Researcher: The target is a DUF3846 domain-containing protein from Microbacterium.

Target sequence: MPWGIYVPADEAAPLEFRLFGQYTDYQEAVGGSFQPVELKTFGADIYVNEEGKVNELPLNRRATLMLWVIERAWRNEDTLVGDAVIIGSPNDEGDTQDVPGELVTLLMKTEIYKYDVETIEKEGKWYGNQRTFDNYFEACNAALGLLDRWALASDVRVIAR

Starting minibinder: MKRRYRFQVMVLRPGDEIEVSVRIYLGGRLIERYRQRTREGIERFIREFPEVREYIERFIEKVENEPKGMKIKTVEVER

Structure prediction before any mutation:
């Protein structure tokens, strides 16, 4: 029975660490049948309502910003709507796993964030600056803004300071 | 020229039925979505996409004895 992070679309509501005992618990959390969206870098998935856009569910800005920072293929291509669940990617037997501890630490146990930027000329090297944030998702927003403004910036990441 | 698709295979057991849901992605975009709840529909799908037969059949076997069971795997397919 995996542990996951519930990310409500309502930004006034905090993230919650929750136990999901059956697949119907994911359905209850997102309000219907769900589809996984991969966070491959972290070995995690985001579950969202598969009918969310048809049913006009509200934008999940926090989940969208995180997805765009982590998975560049989604960056500026699509959004996530409705309540979301972050869970561990399935093992080889198809069993969903606990949300990676790295994400629990980053999203729920970190007080100060920074972003790093990678450039097209030096792949694998990350450059930081003096800016810090007390909110992961605002760090994501700032990092994505840098990507838009700086032609040589190829990627960003948001980490604990 | 072959393209790299990602097939997200999900097998659920809602009640006494088996549901096979497959989402097909290309370049991160969902391009096709299938849902089958009958043996005939599942077999027809597998005949069109034999690359995922092993996963679908194995997951069906595993959820047949798991009320509210689920198995999920994403498989890369070149076609």

Modeller: All structures here are computed, not measured, and each outcome reflects how a structure prediction model scores that variant's interface.

Researcher: What about histidine in place of the binder's Leu12, which rests against the target's Tyr23?

Modeller: The modelled interface deteriorates sharply. His12 hardly reaches Tyr23, and the binder's Met10 and Arg23 lose contacts with the target's Pro36 and Phe34. Poorer packing here may unsettle the neighbouring patch.

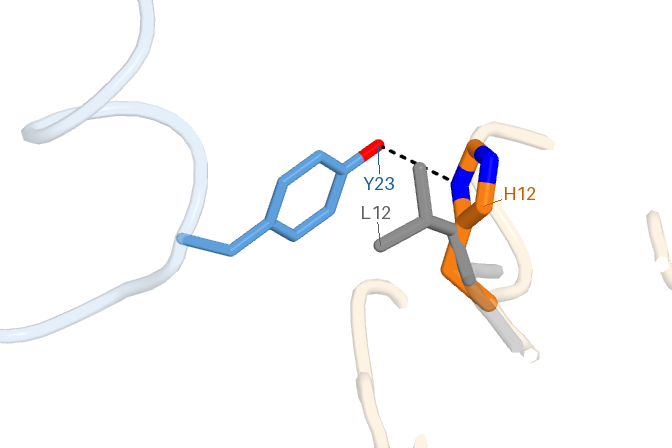
Histidine in place of Leu12 near Tyr23, with the old side chain gray, the new one orange and target residues blue. These views use one predicted model apiece and draw its polar contacts as dashes; the text goes by what most predictions agree on, which may be fewer bonds.

Researcher: Back on the starting binder, take arginine in place of Lys73 and leucine in place of Thr74. Lys73 pairs with the target's Asp92, while Thr74 grazes its Glu38.

Modeller: Predicted affinity falls. Arg73 keeps the salt bridge and Leu74 meets the target's Pro36 and Glu38, but the binder's Met10, Arg23 and Arg33 lose contacts, perhaps outweighing the gain.

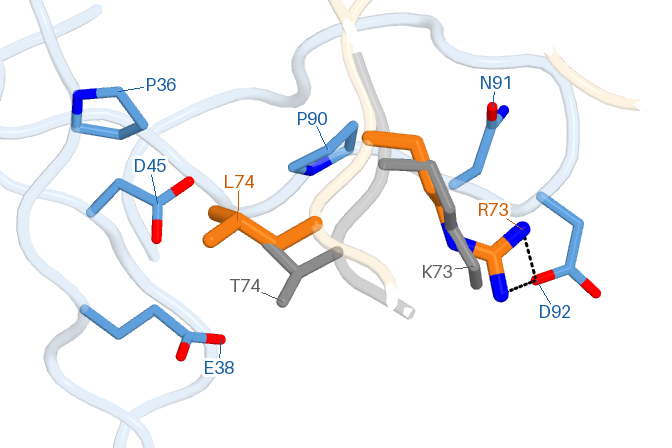
Arginine in place of Lys73 and leucine in place of Thr74, with the target's Pro36, Glu38 and Asp92.

Researcher: And asparagine in place of Arg58 with serine in place of Phe59, on the binder's second helix? Arg58 brushes the target's Asp92, and Phe59 lies against its Gly94.

Modeller: That design is inferior by the score. Neither new residue holds a contact. Glycine leaves backbone exposed for a ring to cover, so losing phenylalanine may matter, though the changes aren't separated.

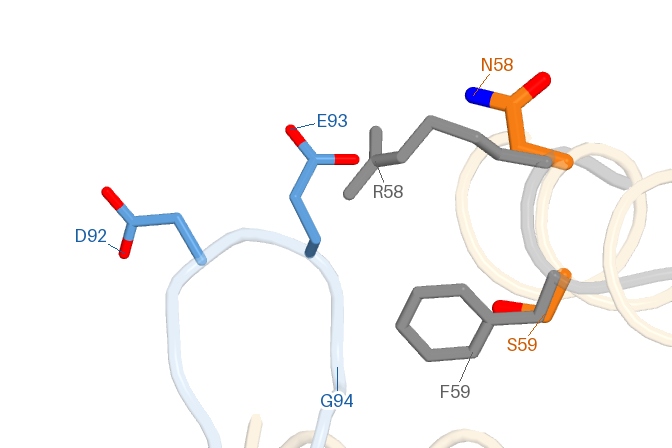
Asparagine in place of Arg58 and serine in place of Phe59, with the target's Asp92, Glu93 and Gly94.

Researcher: What of methionine in place of Arg6 and leucine in place of Arg58? Arg6, on the binder's first strand, pairs with the target's Glu38 but lies near its positive Lys40. Arg58 just reaches Asp92.

Modeller: Together they are predicted to impair binding. Neither replacement engages the target. The lost salt bridge plausibly costs more than is gained by easing repulsion from Lys40.

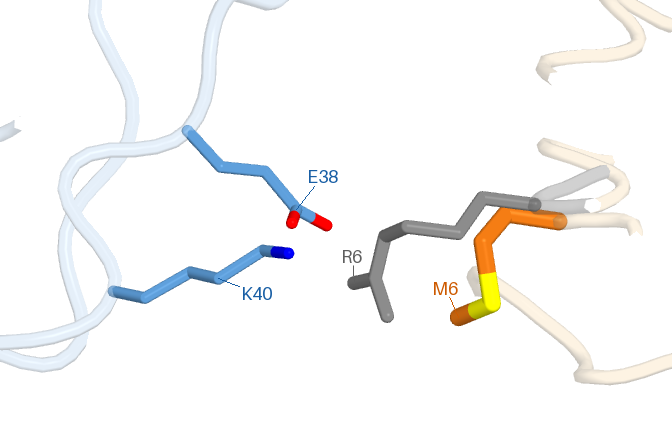
Methionine in place of Arg6, with the target's Glu38 and Lys40.

Researcher: How about histidine in place of Arg13, a binder loop residue that skims the target's Tyr23?

Modeller: Predicted affinity is essentially unchanged, so we keep the starting design. Histidine's contact is just as faint, suggesting this side chain contributes little.

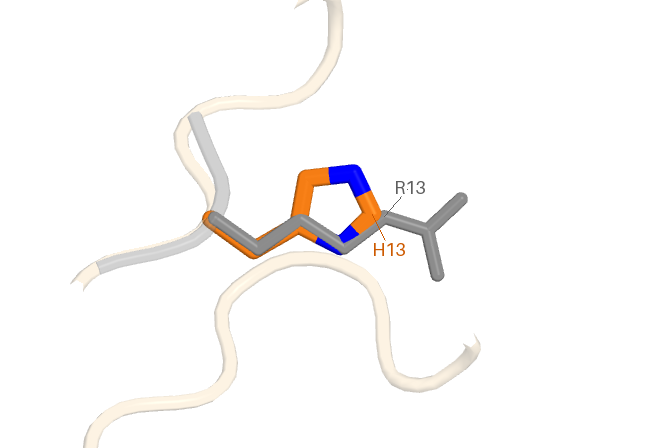
Histidine in place of Arg13, with no target residue near enough to draw.

Researcher: Consider arginine in place of Met10 and glutamate in place of Phe59. Met10 nestles against the target's Phe34 and Pro36, and Phe59 covers its Gly94.

Modeller: Predicted affinity drops steeply. Arg10 hydrogen-bonds to Phe34's backbone but loses the packing, and Glu59 scarcely touches Glu93 and Gly94. Either could be responsible: one brings charge to a nonpolar patch, the other brings acid to an acidic loop.

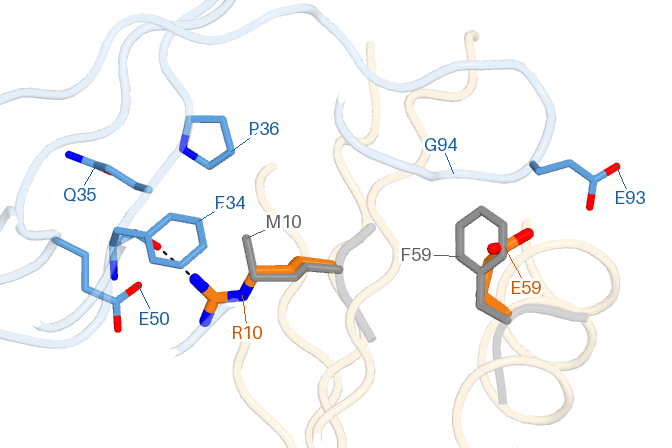
Arginine in place of Met10 and glutamate in place of Phe59, with the target's Phe34, Pro36, Glu93 and Gly94.

Researcher: What happens with leucine in place of Arg35, which forms a salt bridge from the binder's third strand to the target's Glu50?

Modeller: The modelled interface deteriorates. Leu35 finds no lasting partner. As this is a lone change, it suggests that the charge pairing matters.

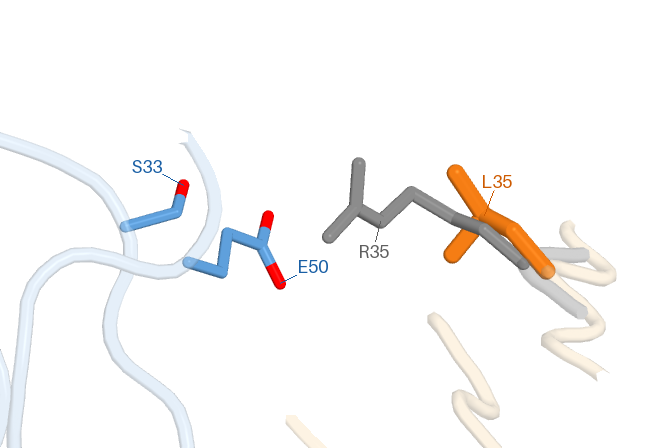
Leucine in place of Arg35, with the target's Ser33 and Glu50.

Researcher: And lysine in place of Arg33 with asparagine in place of Lys62? The old residues pair with the target's Glu50 and Glu93, respectively.

Modeller: The score is about level, and neither is kept. Both salt bridges fade to glancing contacts, so they seem dispensable, although a new hydrogen bond from the binder's Lys71 to Glu93's backbone may compensate.

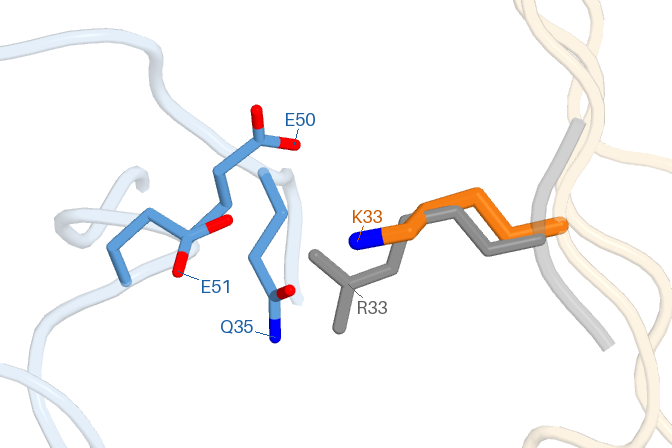
Lysine in place of Arg33, with the target's Gln35, Glu50 and Glu51.

Researcher: Take tyrosine in place of Lys62 and arginine in place of Thr74. Lys62 pairs with the target's Glu93, and Thr74, on the binder's fourth strand, hardly reaches its Glu38.

Modeller: The modelled interface improves, making this the best design so far, and both changes carry forward. Tyr62 has no stable contact, while Arg74 forms salt bridges with the target's Glu38 and Asp45. A long cation spanning two acids is the likelier cause, though it isn't tested alone.

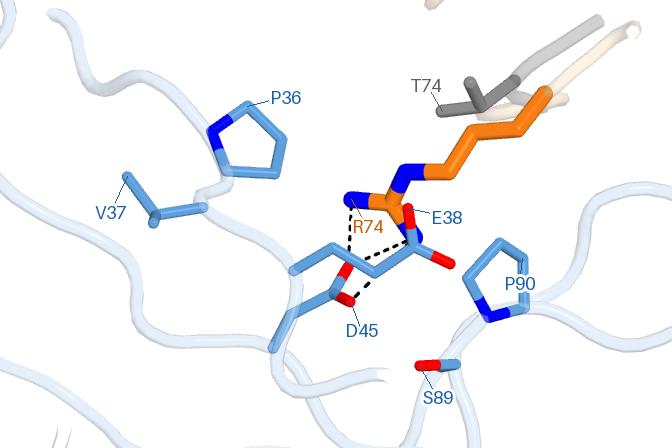
Arginine in place of Thr74, with the target's Pro36, Glu38 and Asp45.

Researcher: On that design, what about alanine in place of Arg6 and arginine in place of Gln8? Arg6 contacts the target's Glu38 and Lys40. Gln8 sits against its Pro36 and hydrogen-bonds to that backbone.

Modeller: This is predicted to impair binding. Ala6 loses touch, Arg8 keeps the packing without the hydrogen bond, and the binder's Arg74 lets go of Asp45. Those lost polar links probably explain it.

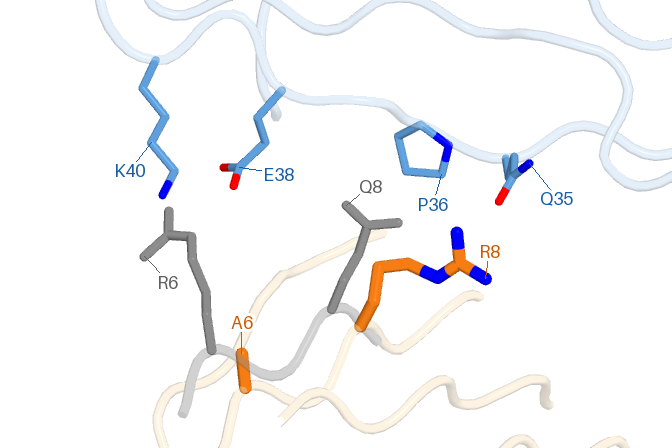
Alanine in place of Arg6 and arginine in place of Gln8, with the target's Pro36, Glu38 and Lys40.

Researcher: What does histidine in place of Leu12 do on this newer binder, where leucine still leans on the target's Tyr23?

Modeller: Predicted affinity barely moves, and leucine stays. This time His12 both packs against Tyr23 and hydrogen-bonds to it. The same change was very costly earlier, so its effect apparently depends on whether the surrounding interface lets the rings meet.

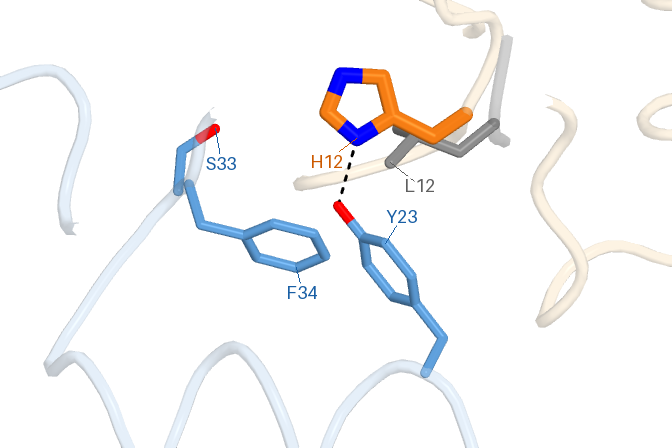
Histidine in place of Leu12, with the target's Tyr23, Ser33 and Phe34.

Researcher: And valine in place of Met10, which touches the target's Phe34 and Pro36?

Modeller: The two are comparable by the score, so methionine remains. Val10 reaches only Pro36, suggesting that a smaller nonpolar contact can suffice.

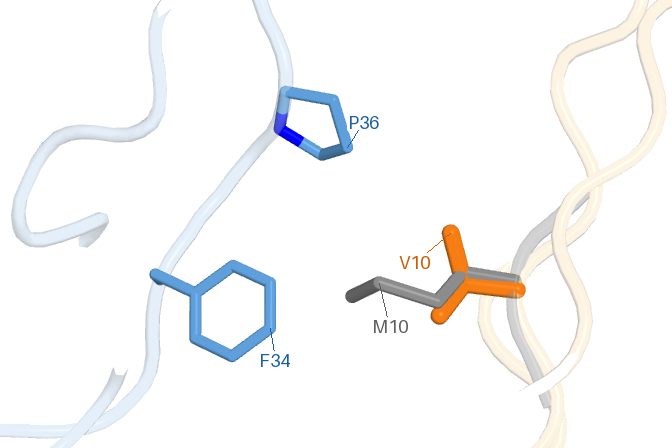
Valine in place of Met10, with the target's Phe34 and Pro36.

Researcher: What about leucine in place of Arg58 alone? That arginine now has no persistent target contact.

Modeller: The modelled interface holds steady, and the change isn't adopted. Leucine makes no contact either. This points to Arg6 and Phe59 as the important losses in the earlier pairs, although those had a different background.

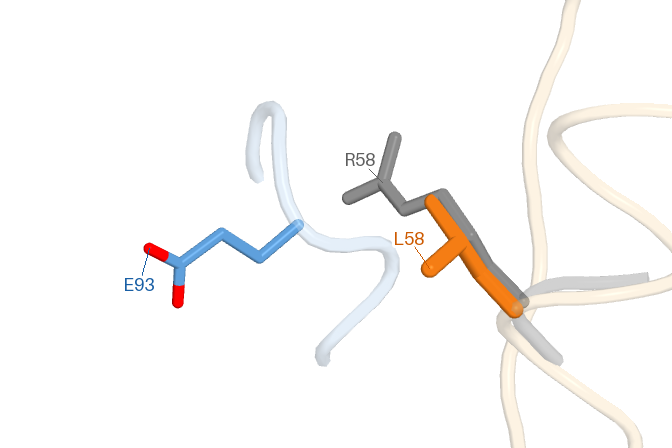
Leucine in place of Arg58, with the target's Glu93.

Researcher: Consider leucine in place of Met10 and tryptophan in place of Arg35. Met10 contacts the target's Phe34 and Pro36, and Arg35 pairs with its Glu50.

Modeller: Predicted affinity falls. Leu10 only grazes Phe34, and Trp35 lies against Glu50 without balancing its charge. That echoes the earlier loss of Arg35, but weaker packing at position 10 may contribute.

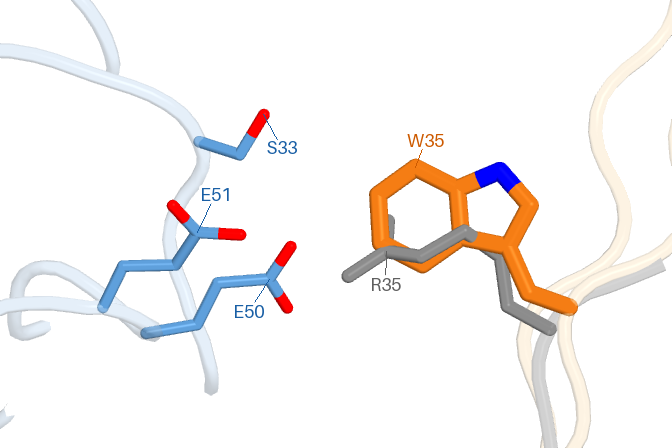
Tryptophan in place of Arg35, with the target's Ser33, Glu50 and Glu51.

Researcher: How about methionine in place of Pro14 and alanine in place of Lys71? Pro14 brushes the target's Tyr23. Lys71 pairs with its Asp95, touches Gly94 and hydrogen-bonds to Glu93's backbone.

Modeller: That design is far inferior by the score. Met14 gains packing against Tyr23, but Ala71 retains only the Gly94 contact. Losing lysine's hold on the acidic loop is a plausible cause, though removing proline could also loosen the binder's own loop.

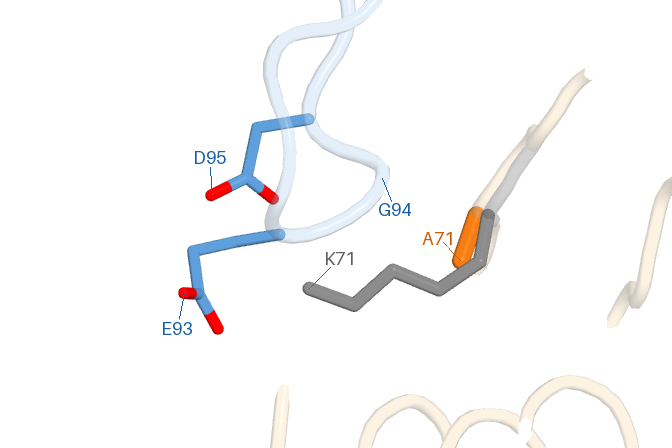
Alanine in place of Lys71, with the target's Glu93, Gly94 and Asp95.

Researcher: And isoleucine in place of Gly28, a binder loop residue just within reach of the target's Ala73 and Trp74?

Modeller: It is predicted to improve binding and joins the best design so far. Ile28 settles against the target's Ala73, Trp74 and Glu77. It probably buries nonpolar surface that glycine left open, enough to offset a lost salt bridge between the binder's Arg29 and Glu77.

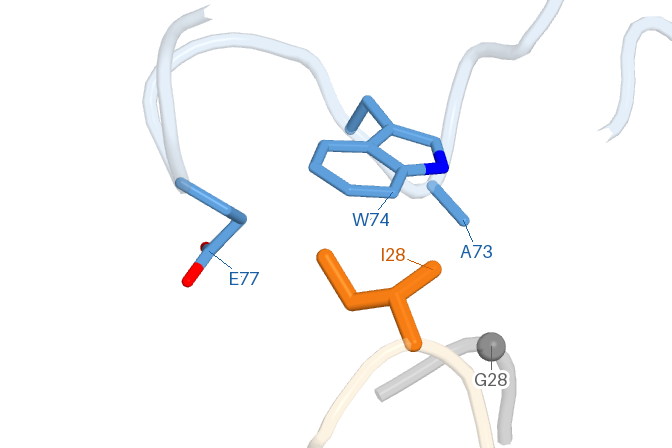
Isoleucine in place of Gly28, with the target's Ala73, Trp74 and Glu77.

Researcher: From there, take serine in place of Lys68 and tyrosine in place of Arg74. Lys68 touches the target's Gln22 and shares a backbone hydrogen bond with its Tyr23. Arg74 bridges Glu38 and Asp45.

Modeller: Predicted affinity stays about the same, and neither is retained. Ser68 preserves both contacts. Tyr74 lies against the target's Glu38, Asp45 and Pro90 and hydrogen-bonds to Asp45, so reach and a polar tip may substitute for charge.

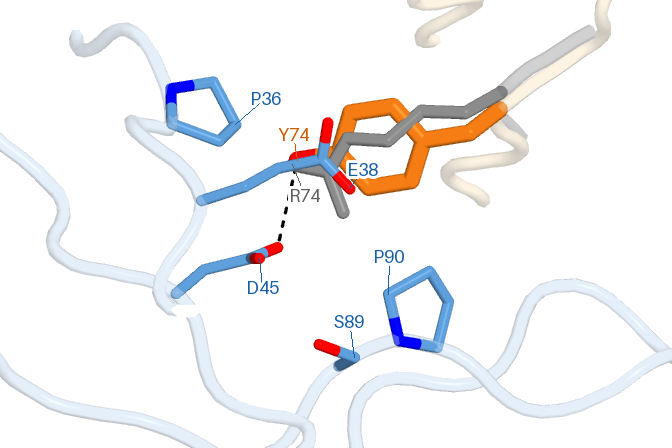
Tyrosine in place of Arg74, with the target's Glu38, Asp45 and Pro90.

Researcher: What about arginine in place of Met10 and methionine in place of Arg74? Met10 now rests on the target's Phe34, and Arg74 pairs with its Glu38 and Asp45.

Modeller: The modelled interface deteriorates severely. No reliable binding arrangement emerges, so new contacts can't be read. Charge at the nonpolar patch and lost pairing with the acids could both contribute.

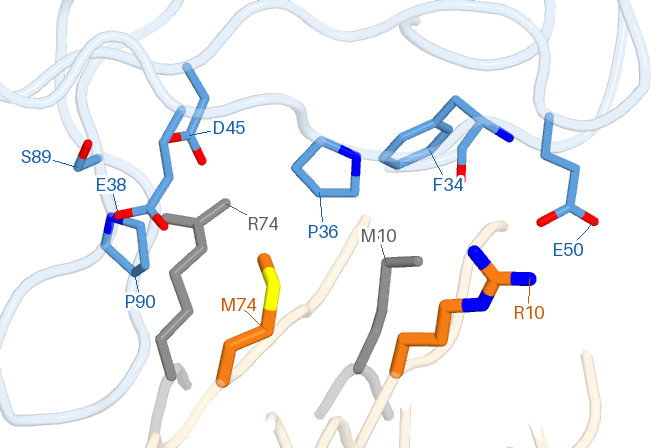
Arginine in place of Met10 and methionine in place of Arg74, overlaid on the earlier design's pose, with the target's Phe34, Pro36, Glu38 and Asp45.

Researcher: Which design is best overall?

Modeller: The one with isoleucine in place of Gly28, tyrosine in place of Lys62 and arginine in place of Thr74. It is far superior to the start by the score, with a confidently predicted interface.

Its sequence: MKRRYRFQVMVLRPGDEIEVSVRIYLGIRLIERYRQRTREGIERFIREFPEVREYIERFIEYVENEPKGMKIKRVEVER

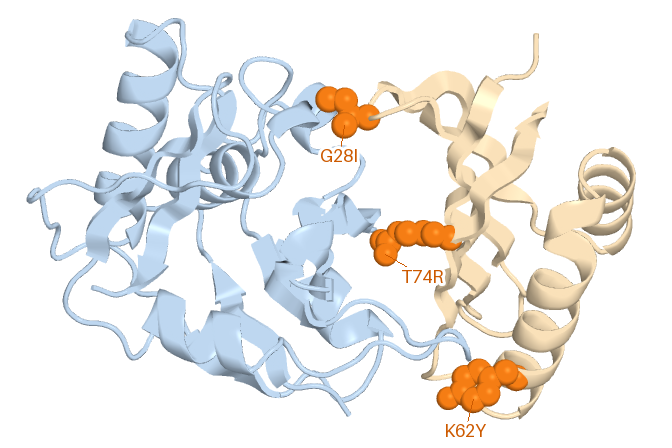
The final complex, with the target pale blue, the binder pale orange and the changed side chains as orange spheres.

Researcher: What does this target want from a binder?

Modeller: The predictions favor positive side chains facing its acids: binder Arg6 at Glu38, Arg35 at Glu50, Lys71 at Asp95, and Arg74 at Glu38 and Asp45, where tyrosine also seems acceptable.

They also favor nonpolar packing: Ile28 at the target's Ala73 and Trp74, methionine or valine at binder position 10 by Phe34 and Pro36, Leu12 at Tyr23, and Phe59 over Gly94. The binder's Met70 against the target's aromatic residues, and its Gln8 and Ile72 hydrogen bonds to target backbone, persist too, though none was changed alone.

Binder positions 13, 33, 58, 62 and 68 look tolerant. The predictions argue against nonpolar replacements for Arg35 and, on the evidence of paired changes, against arginine at 10, small or acidic residues at 59, and removing the charge at 6 or 71.